Scientist: One arginine, on a target loop, meets both chains of this antibody Fv. The target is a DUF6455 domain-containing protein from Rhodobacterales.

Target sequence: MPALSPDTLTIDAFEERMRLRRRMFAQCGVSVAALHAAQDLDAAARRSVETCVSCDADGSCAAWLGAGQRGETPPRFCPNRDLIASLRADGRADMPVS

Starting Fv: VH: QVQLQESGPGLVKPSETLSLTCTVSGFSISSNDWHWVRQAPGKGLEWLGVIIKSGVAMYNTPFTSRLTISVDTSKNQFSLKLSSVTAADTAVYYCAREDTPYFDHWGQGTLVTVSS VL: EIVLTQSPDFQSVTPKEKVTITCRASQSVDNILHWYQQKPDQSPKLLIKHASTLHSGIPSRFSGSGSGTDFTLTINSLEAEDAATYYCQQNFSGELTFGQGTKLEIK

Backbone model:
């Protein structure tokens, strides 16, 4: 049984937040799968799950993703913005940054 | 109580590098993201860039070739260098703390004049 | 770049009157829009966050509304100390922008 946090998330809500998380990283040029495969980044990847589960900006996240921009600097409202920016600067992104 | 204070030369010659430091007190610089914003006399606010605790900086597009933002955690300071300045760079320069996603603390500002 | 256009640029207002300032974004910023007050020779001060949430310590005569592209700052009963320039700011994109400012003066 998955342990959901915060206590109010349903399984459907959790899965939608994980979909938004994957899309946010991907639209900023970072593969979440590649993060989990890199042992020095696995803890950060697990923390990104918790930050999206508790995020108050999921509506803004969906709106930003719907605008369809790719390779863009992560939005400041995103709780994973600094992780994404650091990964882009380190050259660990799967996609070219224009 | 968090306090930010800008410091540096108030006068810089054209074509030279403008260099400013923001000293943070009452709070650890490594816990937040920190911004530079400027305001030309009689004009509005212009965002310059941000530095995160890892030392990564992100810049407003017009400044990417001239602007460097850096952090010195041992001194609890972050800094701005703007190269190849012209009179258009005359402004009050502010440092600010981000309480994601808005700026909750600002320095008092320091005027930098670019003149011969 | 997301351009924020404020209206009006300048307004002279009698105390106790209601003042309305608008901010229009060139594309949707959802509710990630904030308002700052800058008094003469002072640093900006946060007033409203996320379009409509009053920052701690800000008088209740200030309010904000809007989402998407059209936003409004309202001062319901203007006081003399409200003479200042007001700026909207968006952090919806990764490159932050400010409106050009609205200067309020007291008659």
């Amino acid at each position: 049984m998955p342990a959901l946090s915060p206590d109010t998330l349903t399984i459907d809500a959790f899965e939608e937040r994980m979909r938004l998380r994957r899309r946010m990283f991907a639209q900023c040029g970072v593969s979440v799968a590649a993060l989990h495969a890199a042992q020095d980044l696995d803890a950060a990847a697990r923390r990104s799950v918790e930050t999206c589960v508790s995020c108050d900006a999921d509506g803004s996240c969906a709106a930003w993703l719907g605008a369809g921009q790719r390779g863009e600097t992560p939005p400041r409202f995103c709780p994973n913005r600094d992780l994404i920016a650091s990964l882009r600067a380190d050259g660990r992104a799967d996609m070219p940054v224009s | 109580q968090v306090q930010l204070q800008e410091s540096g030369p108030g006068l810089v010659k054209p074509s030279e590098t403008l260099s400013l430091t923001c000293t943070v007190s009452g709070f650890s610089i490594s816990s937040n993201d920190w911004h530079w914003v400027r305001q030309a006399p009689g004009k509005g606010l212009e965002w310059l860039g941000v530095i995160i605790k890892s030392g990564v900086a992100m810049y407003n597009t017009p400044f990417t070739s001239r602007l460097t933002i850096s952090v010195d955690t041992s001194k609890n300071q972050f800094s701005l260098k703007l190269s190849s300045v012209t009179a258009a760079d005359t402004a009050v320069y502010y440092c600010a703390r981000e309480d994601t996603p808005y700026f909750d603390h600002w320095g008092q500002g320091t005027l930098v004049t670019v003149s011969s | 770049e997301i351009v924020l256009t404020q209206s009006p640029d300048f307004q002279s207002v009698t105390p106790k009157e209601k003042v309305t300032i608008t901010c229009r974004a060139s594309q949707s910023v959802d509710n990630i829009l904030h308002w700052y007050q800058q008094k003469p020779d002072q640093s900006p001060k946060l007033l409203i966050k996320h379009a409509s949430t009053l920052h701690s310590g800000i008088p209740s005569r200030f309010s904000g509304s809007g989402s998407g592209t059209d936003f409004t700052l309202t001062i319901n009963s203007l006081e003399a100390e409200d003479a200042a320039t007001y700026y909207c700011q968006q952090n919806f994109s990764g490159e932050l922008t400010f409106g050009q400012g609205t200067k309020l003066e007291i008659k």

Colleague: That is R76, numbering each chain sequentially. Every structure and binding outcome here comes from computation, not measurement.

Scientist: The first step makes light-chain I to R at position 32 and F to Y at position 92. How's binding affected?

Colleague: Negatively, by prediction. Light-chain I32 rests against target S60 and F77, and light-chain F92 against A63, W64 and F77. The variant has no reliable pose. Added charge and polarity may suit this largely hydrophobic patch poorly.

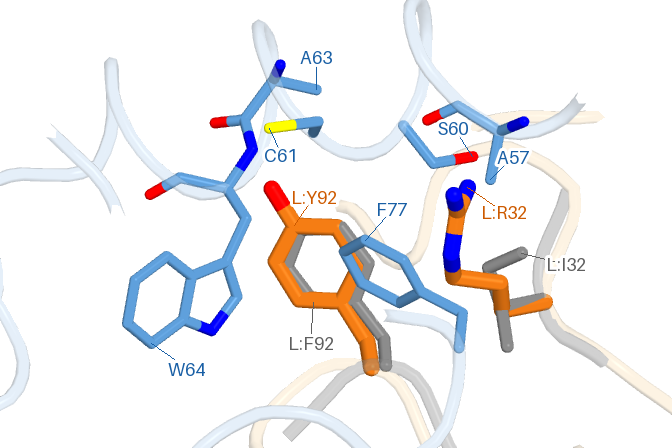
Light-chain I to R at position 32 and F to Y at position 92, overlaid on the earlier pose, with old side chains gray, new ones orange, and target residues including W64 and F77 blue. These views use one predicted model apiece and draw its polar contacts as dashes; the discussion ignores those that don't recur across predictions.

Scientist: Characterise the effect of light-chain N to S at position 91.

Colleague: Favourable: predicted binding improves greatly, making this the running best. Asparagine lay against target R76; serine only grazes R76 and F77, while heavy-chain P101 gains contact with F77. A smaller residue may let that target loop settle closer.

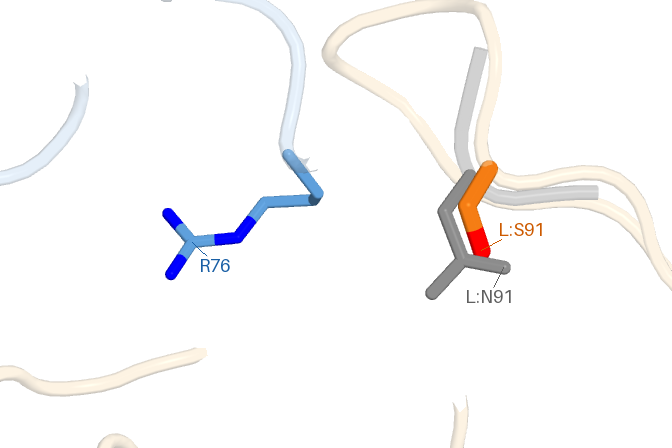
Light-chain N to S at position 91, beside target R76.

Scientist: Tell me if heavy-chain D to W at position 33, with light-chain S to M at position 91, compromises binding.

Colleague: Yes, severely in the prediction, with no dependable pose. The aspartate formed salt bridges with target R76 and R81, which tryptophan cannot do. Methionine may also crowd R76.

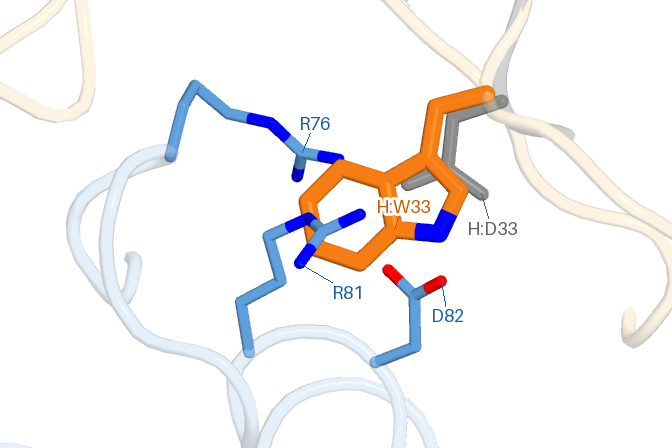
Heavy-chain D to W at position 33, overlaid on the earlier pose near target R76, R81 and D82.

Scientist: Would heavy-chain E to G at position 98 bind weaker than the running best, or stronger?

Colleague: Much weaker, it is predicted, and the complex becomes uncertain. Glycine removes the carboxylate that paired with target R76 and R81. As a lone substitution, it suggests those salt bridges matter, though glycine could also loosen the loop.

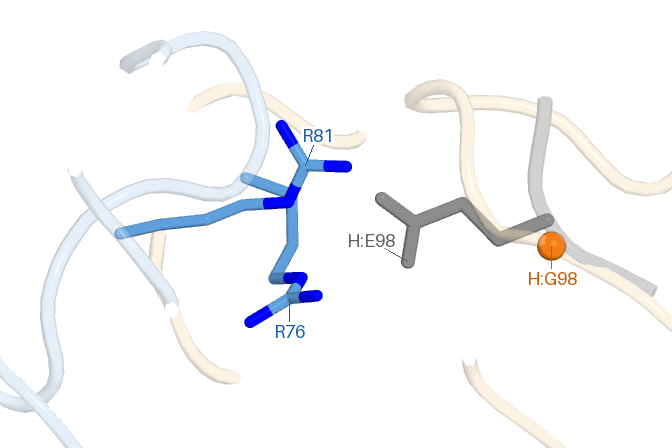
Heavy-chain E to G at position 98, with target R76 and R81.

Scientist: How's binding affected by heavy-chain E to R at position 98 and light-chain S to Y at position 91?

Colleague: Very negatively, as modelled, and no clear pose emerges. Arginine probably repels target R76 and R81, which glutamate attracted, and tyrosine may be too bulky for serine's place.

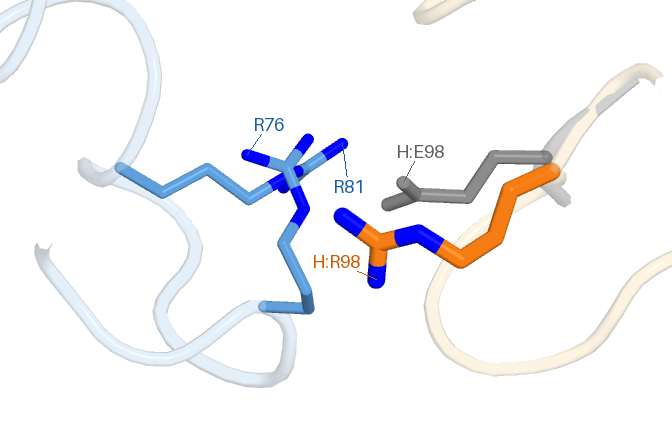
Heavy-chain E to R at position 98, overlaid on the earlier pose near target R76 and R81.

Scientist: Characterise heavy-chain D to R at position 33 with S to D at position 54.

Colleague: Unfavourable: computed binding suffers badly, leaving no trustworthy structure. A positive charge replaces the acid facing target R76 and R81, and the serine that hydrogen-bonded to target S86 goes too. Their effects can't be separated.

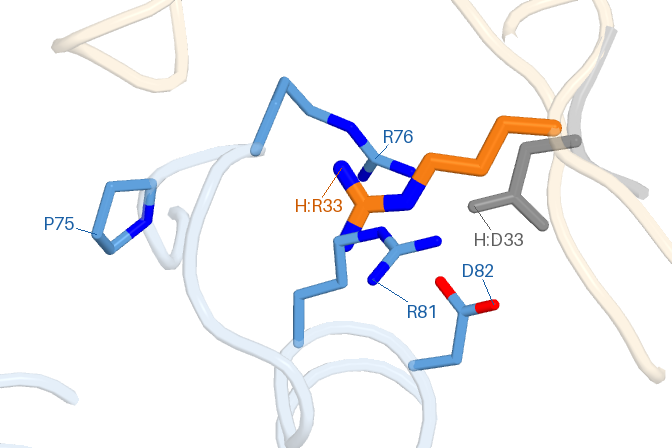
Heavy-chain D to R at position 33, overlaid on the earlier pose near target R76, R81 and D82.

Scientist: Tell me if heavy-chain T to N at position 100, with light-chain I to W at position 32, compromises binding.

Colleague: No, predicted binding is about equal, so the running best stays. Tryptophan keeps target S60 and F77, reaches A57 and hydrogen-bonds to S60. Asparagine retains threonine's hydrogen bond to R81, but heavy-chain positions 100 and 101 lose F77. Gains and losses may cancel.

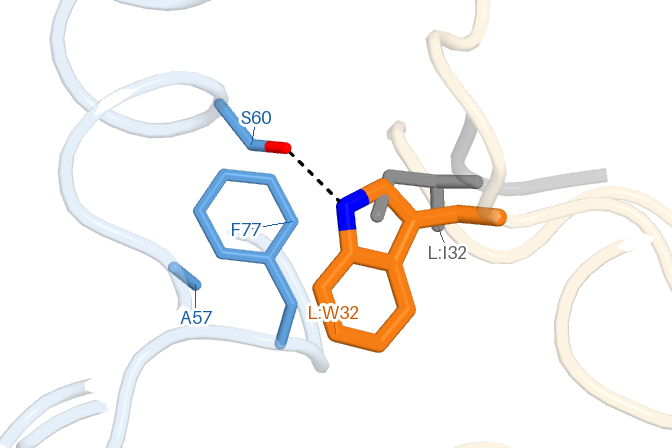
Light-chain I to W at position 32, with target A57, S60 and F77.

Scientist: Would light-chain F to H at position 92, with L to V at position 96, bind weaker or stronger?

Colleague: Far weaker, by prediction, without a settled pose. Histidine is smaller and more polar than the ring against target A63, W64 and F77, and valine may fall short of R76, which leucine touched.

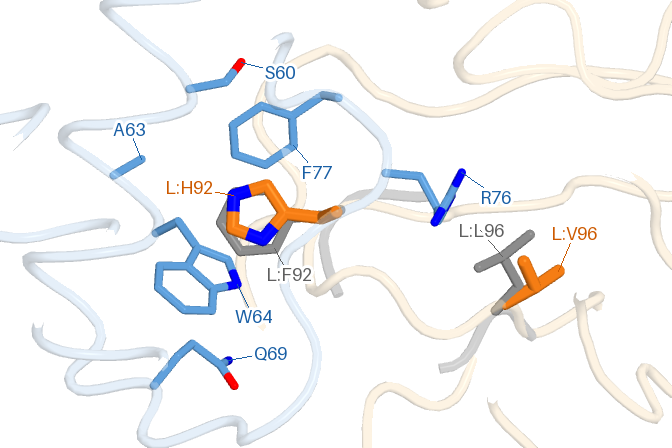
Light-chain F to H at position 92 and L to V at position 96, overlaid on the earlier pose near target W64, R76 and F77.

Scientist: How's binding affected by heavy-chain D to G at position 33 and S to N at position 54, plus light-chain L to I at position 96?

Colleague: Very negatively in the model, which cannot place the Fv reliably. Losing the salt bridges to target R76 and R81 is a plausible cause, but serine's bond to S86 and leucine's fit against R76 may also suffer.

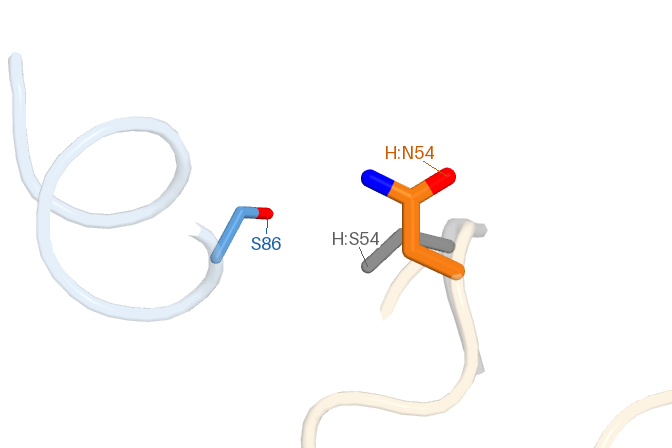
Heavy-chain S to N at position 54, overlaid on the earlier pose beside target S86.

Scientist: Characterise heavy-chain T to N at position 100, with light-chain I to L at position 32 and S to N at position 93.

Colleague: Unfavourable: predicted binding drops sharply. Light-chain position 93 goes from brushing target W64 to hydrogen-bonding with it, but position 32 loses S60. Heavy-chain positions 100 and 101 lose F77. The new bond apparently cannot offset the lost packing.

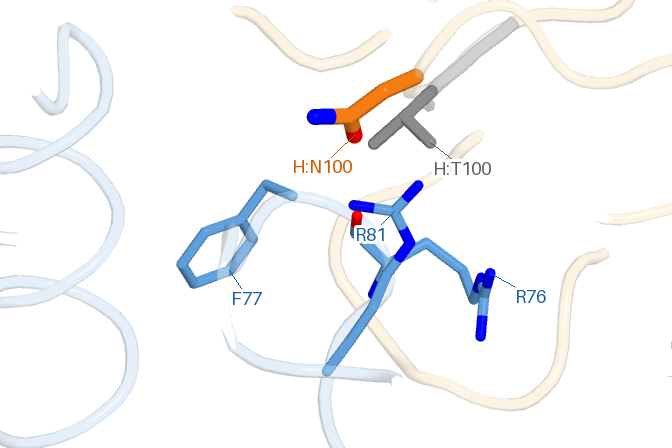
Heavy-chain T to N at position 100, with target R76, F77 and R81.

Scientist: Tell me if light-chain I to L at position 32 alone compromises binding.

Colleague: Yes, modelled binding is compromised. Leucine keeps target F77 but loses S60, and light-chain F92 loses F77. With hydrophobicity so similar, shape probably matters: isoleucine and tryptophan both reach S60.

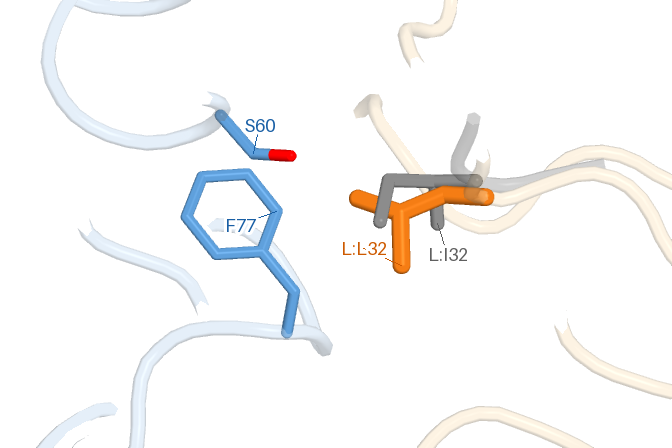
Light-chain I to L at position 32, with target S60 and F77.

Scientist: Would heavy-chain E to Y at position 98, with light-chain F to M at position 92 and G to D at position 94, bind weaker or stronger?

Colleague: Much weaker is the prediction, with no convincing pose. This removes both an acid paired with the target arginines and the ring against W64. Aspartate also adds bulk and charge where glycine skimmed target T73, P74 and P75.

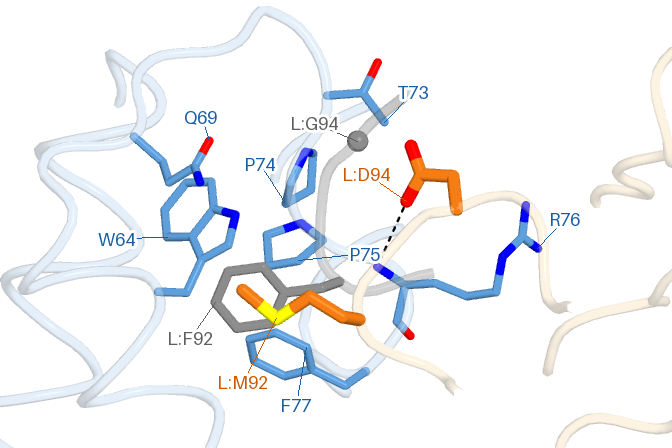
Light-chain F to M at position 92 and G to D at position 94, with target W64, P75 and F77.

Scientist: How's binding affected by heavy-chain I to L at position 52, M to E at position 58 and T to N at position 100?

Colleague: Negatively, as computed. Leucine keeps target D82, and asparagine keeps F77 and R81. Glutamate trades methionine's packing against T73 and A85 for a salt bridge to R76. Heavy-chain S54 gains hydrogen bonds to D82, but heavy-chain K53 nears the like-charged R81. These mixed changes don't clearly explain the decline.

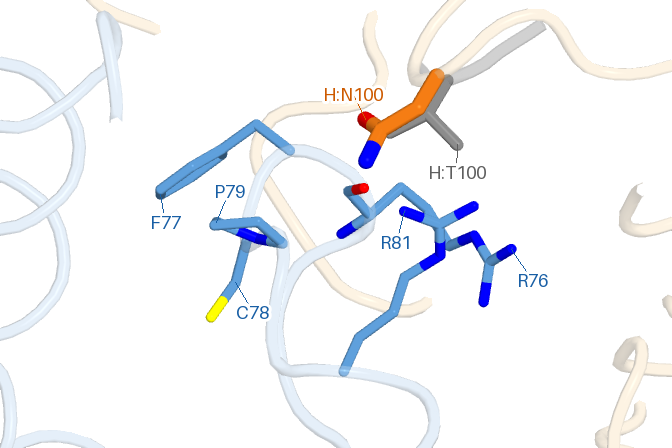
Heavy-chain T to N at position 100, with target R76, F77 and R81.

Scientist: Characterise light-chain D to Y at position 30 with F to V at position 92.

Colleague: Unfavourable: expected binding falls steeply, and the pose is unresolved. The aspartate hydrogen-bonded to target S60, and valine probably cannot span A63, W64 and F77 as phenylalanine did. Either loss could be responsible.

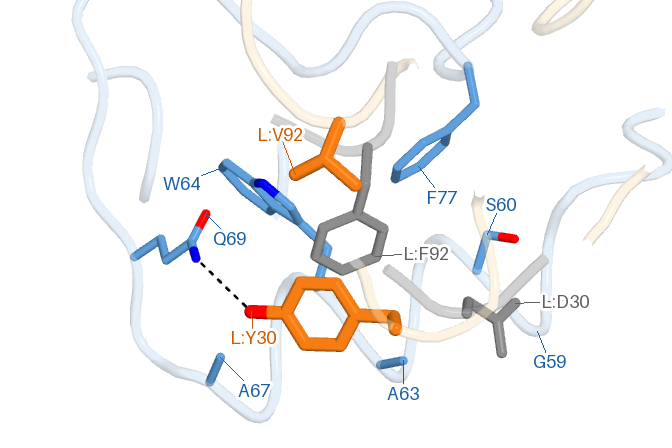
Light-chain D to Y at position 30 and F to V at position 92, with target S60, W64 and F77.

Scientist: Tell me if heavy-chain T to D at position 100, with light-chain N to K at position 31, compromises binding.

Colleague: It doesn't; it strengthens predicted binding, and both join the running best. Aspartate gives up threonine's contacts with target F77 and R81. Lysine grazes D56 as well as S60, and light-chain D30 gains a hydrogen bond to the S60 backbone. Longer-range charge attraction may help, but the contacts explain little.

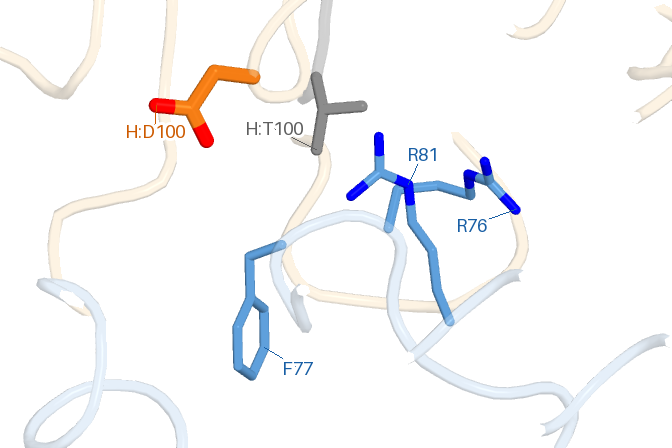
Heavy-chain T to D at position 100, with target R76, F77 and R81.

Scientist: Would heavy-chain M to V at position 58, P to N at position 101 and F to L at position 103 bind weaker or stronger?

Colleague: Stronger, by prediction, so all three are kept. Valine retains target T73 but loses A85, asparagine touches R76 and F77 as proline did, and position 103 still makes no stable contact. Heavy-chain V50 now meets R76, and heavy-chain D100 gains a backbone hydrogen bond with R81. The loops may have resettled, though no single substitution can be credited.

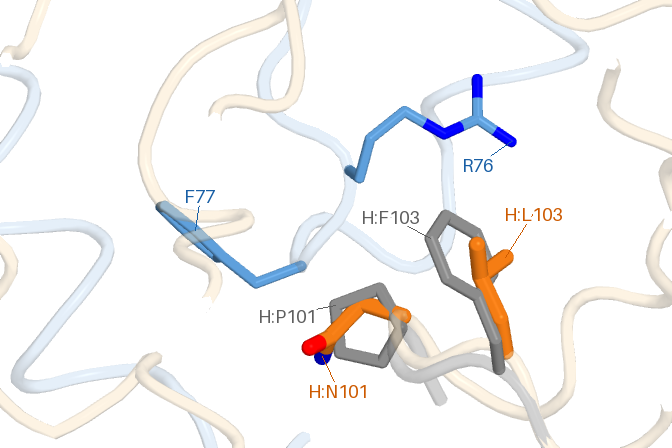
Heavy-chain P to N at position 101 and F to L at position 103, with target R76 and F77.

Scientist: Which design is best overall?

Colleague: That one, with a confident modelled interface and far better predicted binding than the start. It carries light-chain K31 and S91, and heavy-chain V58, D100, N101 and L103.

Final Fv: VH: QVQLQESGPGLVKPSETLSLTCTVSGFSISSNDWHWVRQAPGKGLEWLGVIIKSGVAVYNTPFTSRLTISVDTSKNQFSLKLSSVTAADTAVYYCAREDDNYLDHWGQGTLVTVSS VL: EIVLTQSPDFQSVTPKEKVTITCRASQSVDKILHWYQQKPDQSPKLLIKHASTLHSGIPSRFSGSGSGTDFTLTINSLEAEDAATYYCQQSFSGELTFGQGTKLEIK

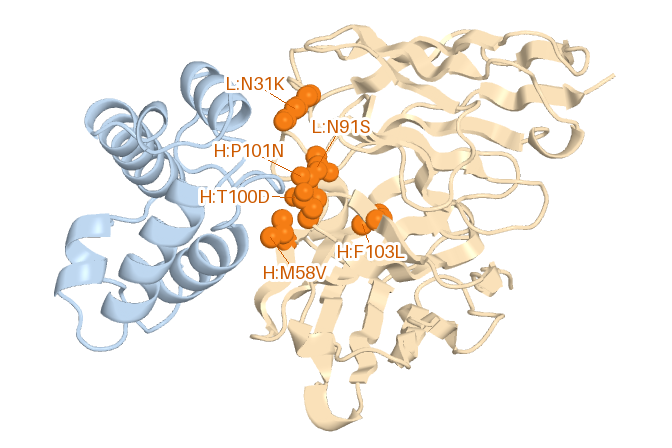
The final complex, target pale blue and binder pale orange, with side chains that differ from the start as orange spheres.

Scientist: So what does this target want from a binder?

Colleague: The predictions favour acids at heavy-chain positions 33 and 98, facing target R76 and R81, with a small serine at light-chain position 91 nearby. They favour phenylalanine at light-chain position 92 against W64 and F77, and a hydrophobic residue at light-chain position 32 that reaches both S60 and F77. Light-chain D30 and heavy-chain S54 supply hydrogen bonds, while light-chain L96 and heavy-chain V50, I52 and V56 supply packing. The other retained substitutions are supported only as groups.

They disfavour removing or reversing those acids, and leucine at light-chain position 32. Bulk at light-chain position 91 and replacing light-chain F92 also look risky, although that evidence, like that for heavy-chain D33, comes only from combined substitutions.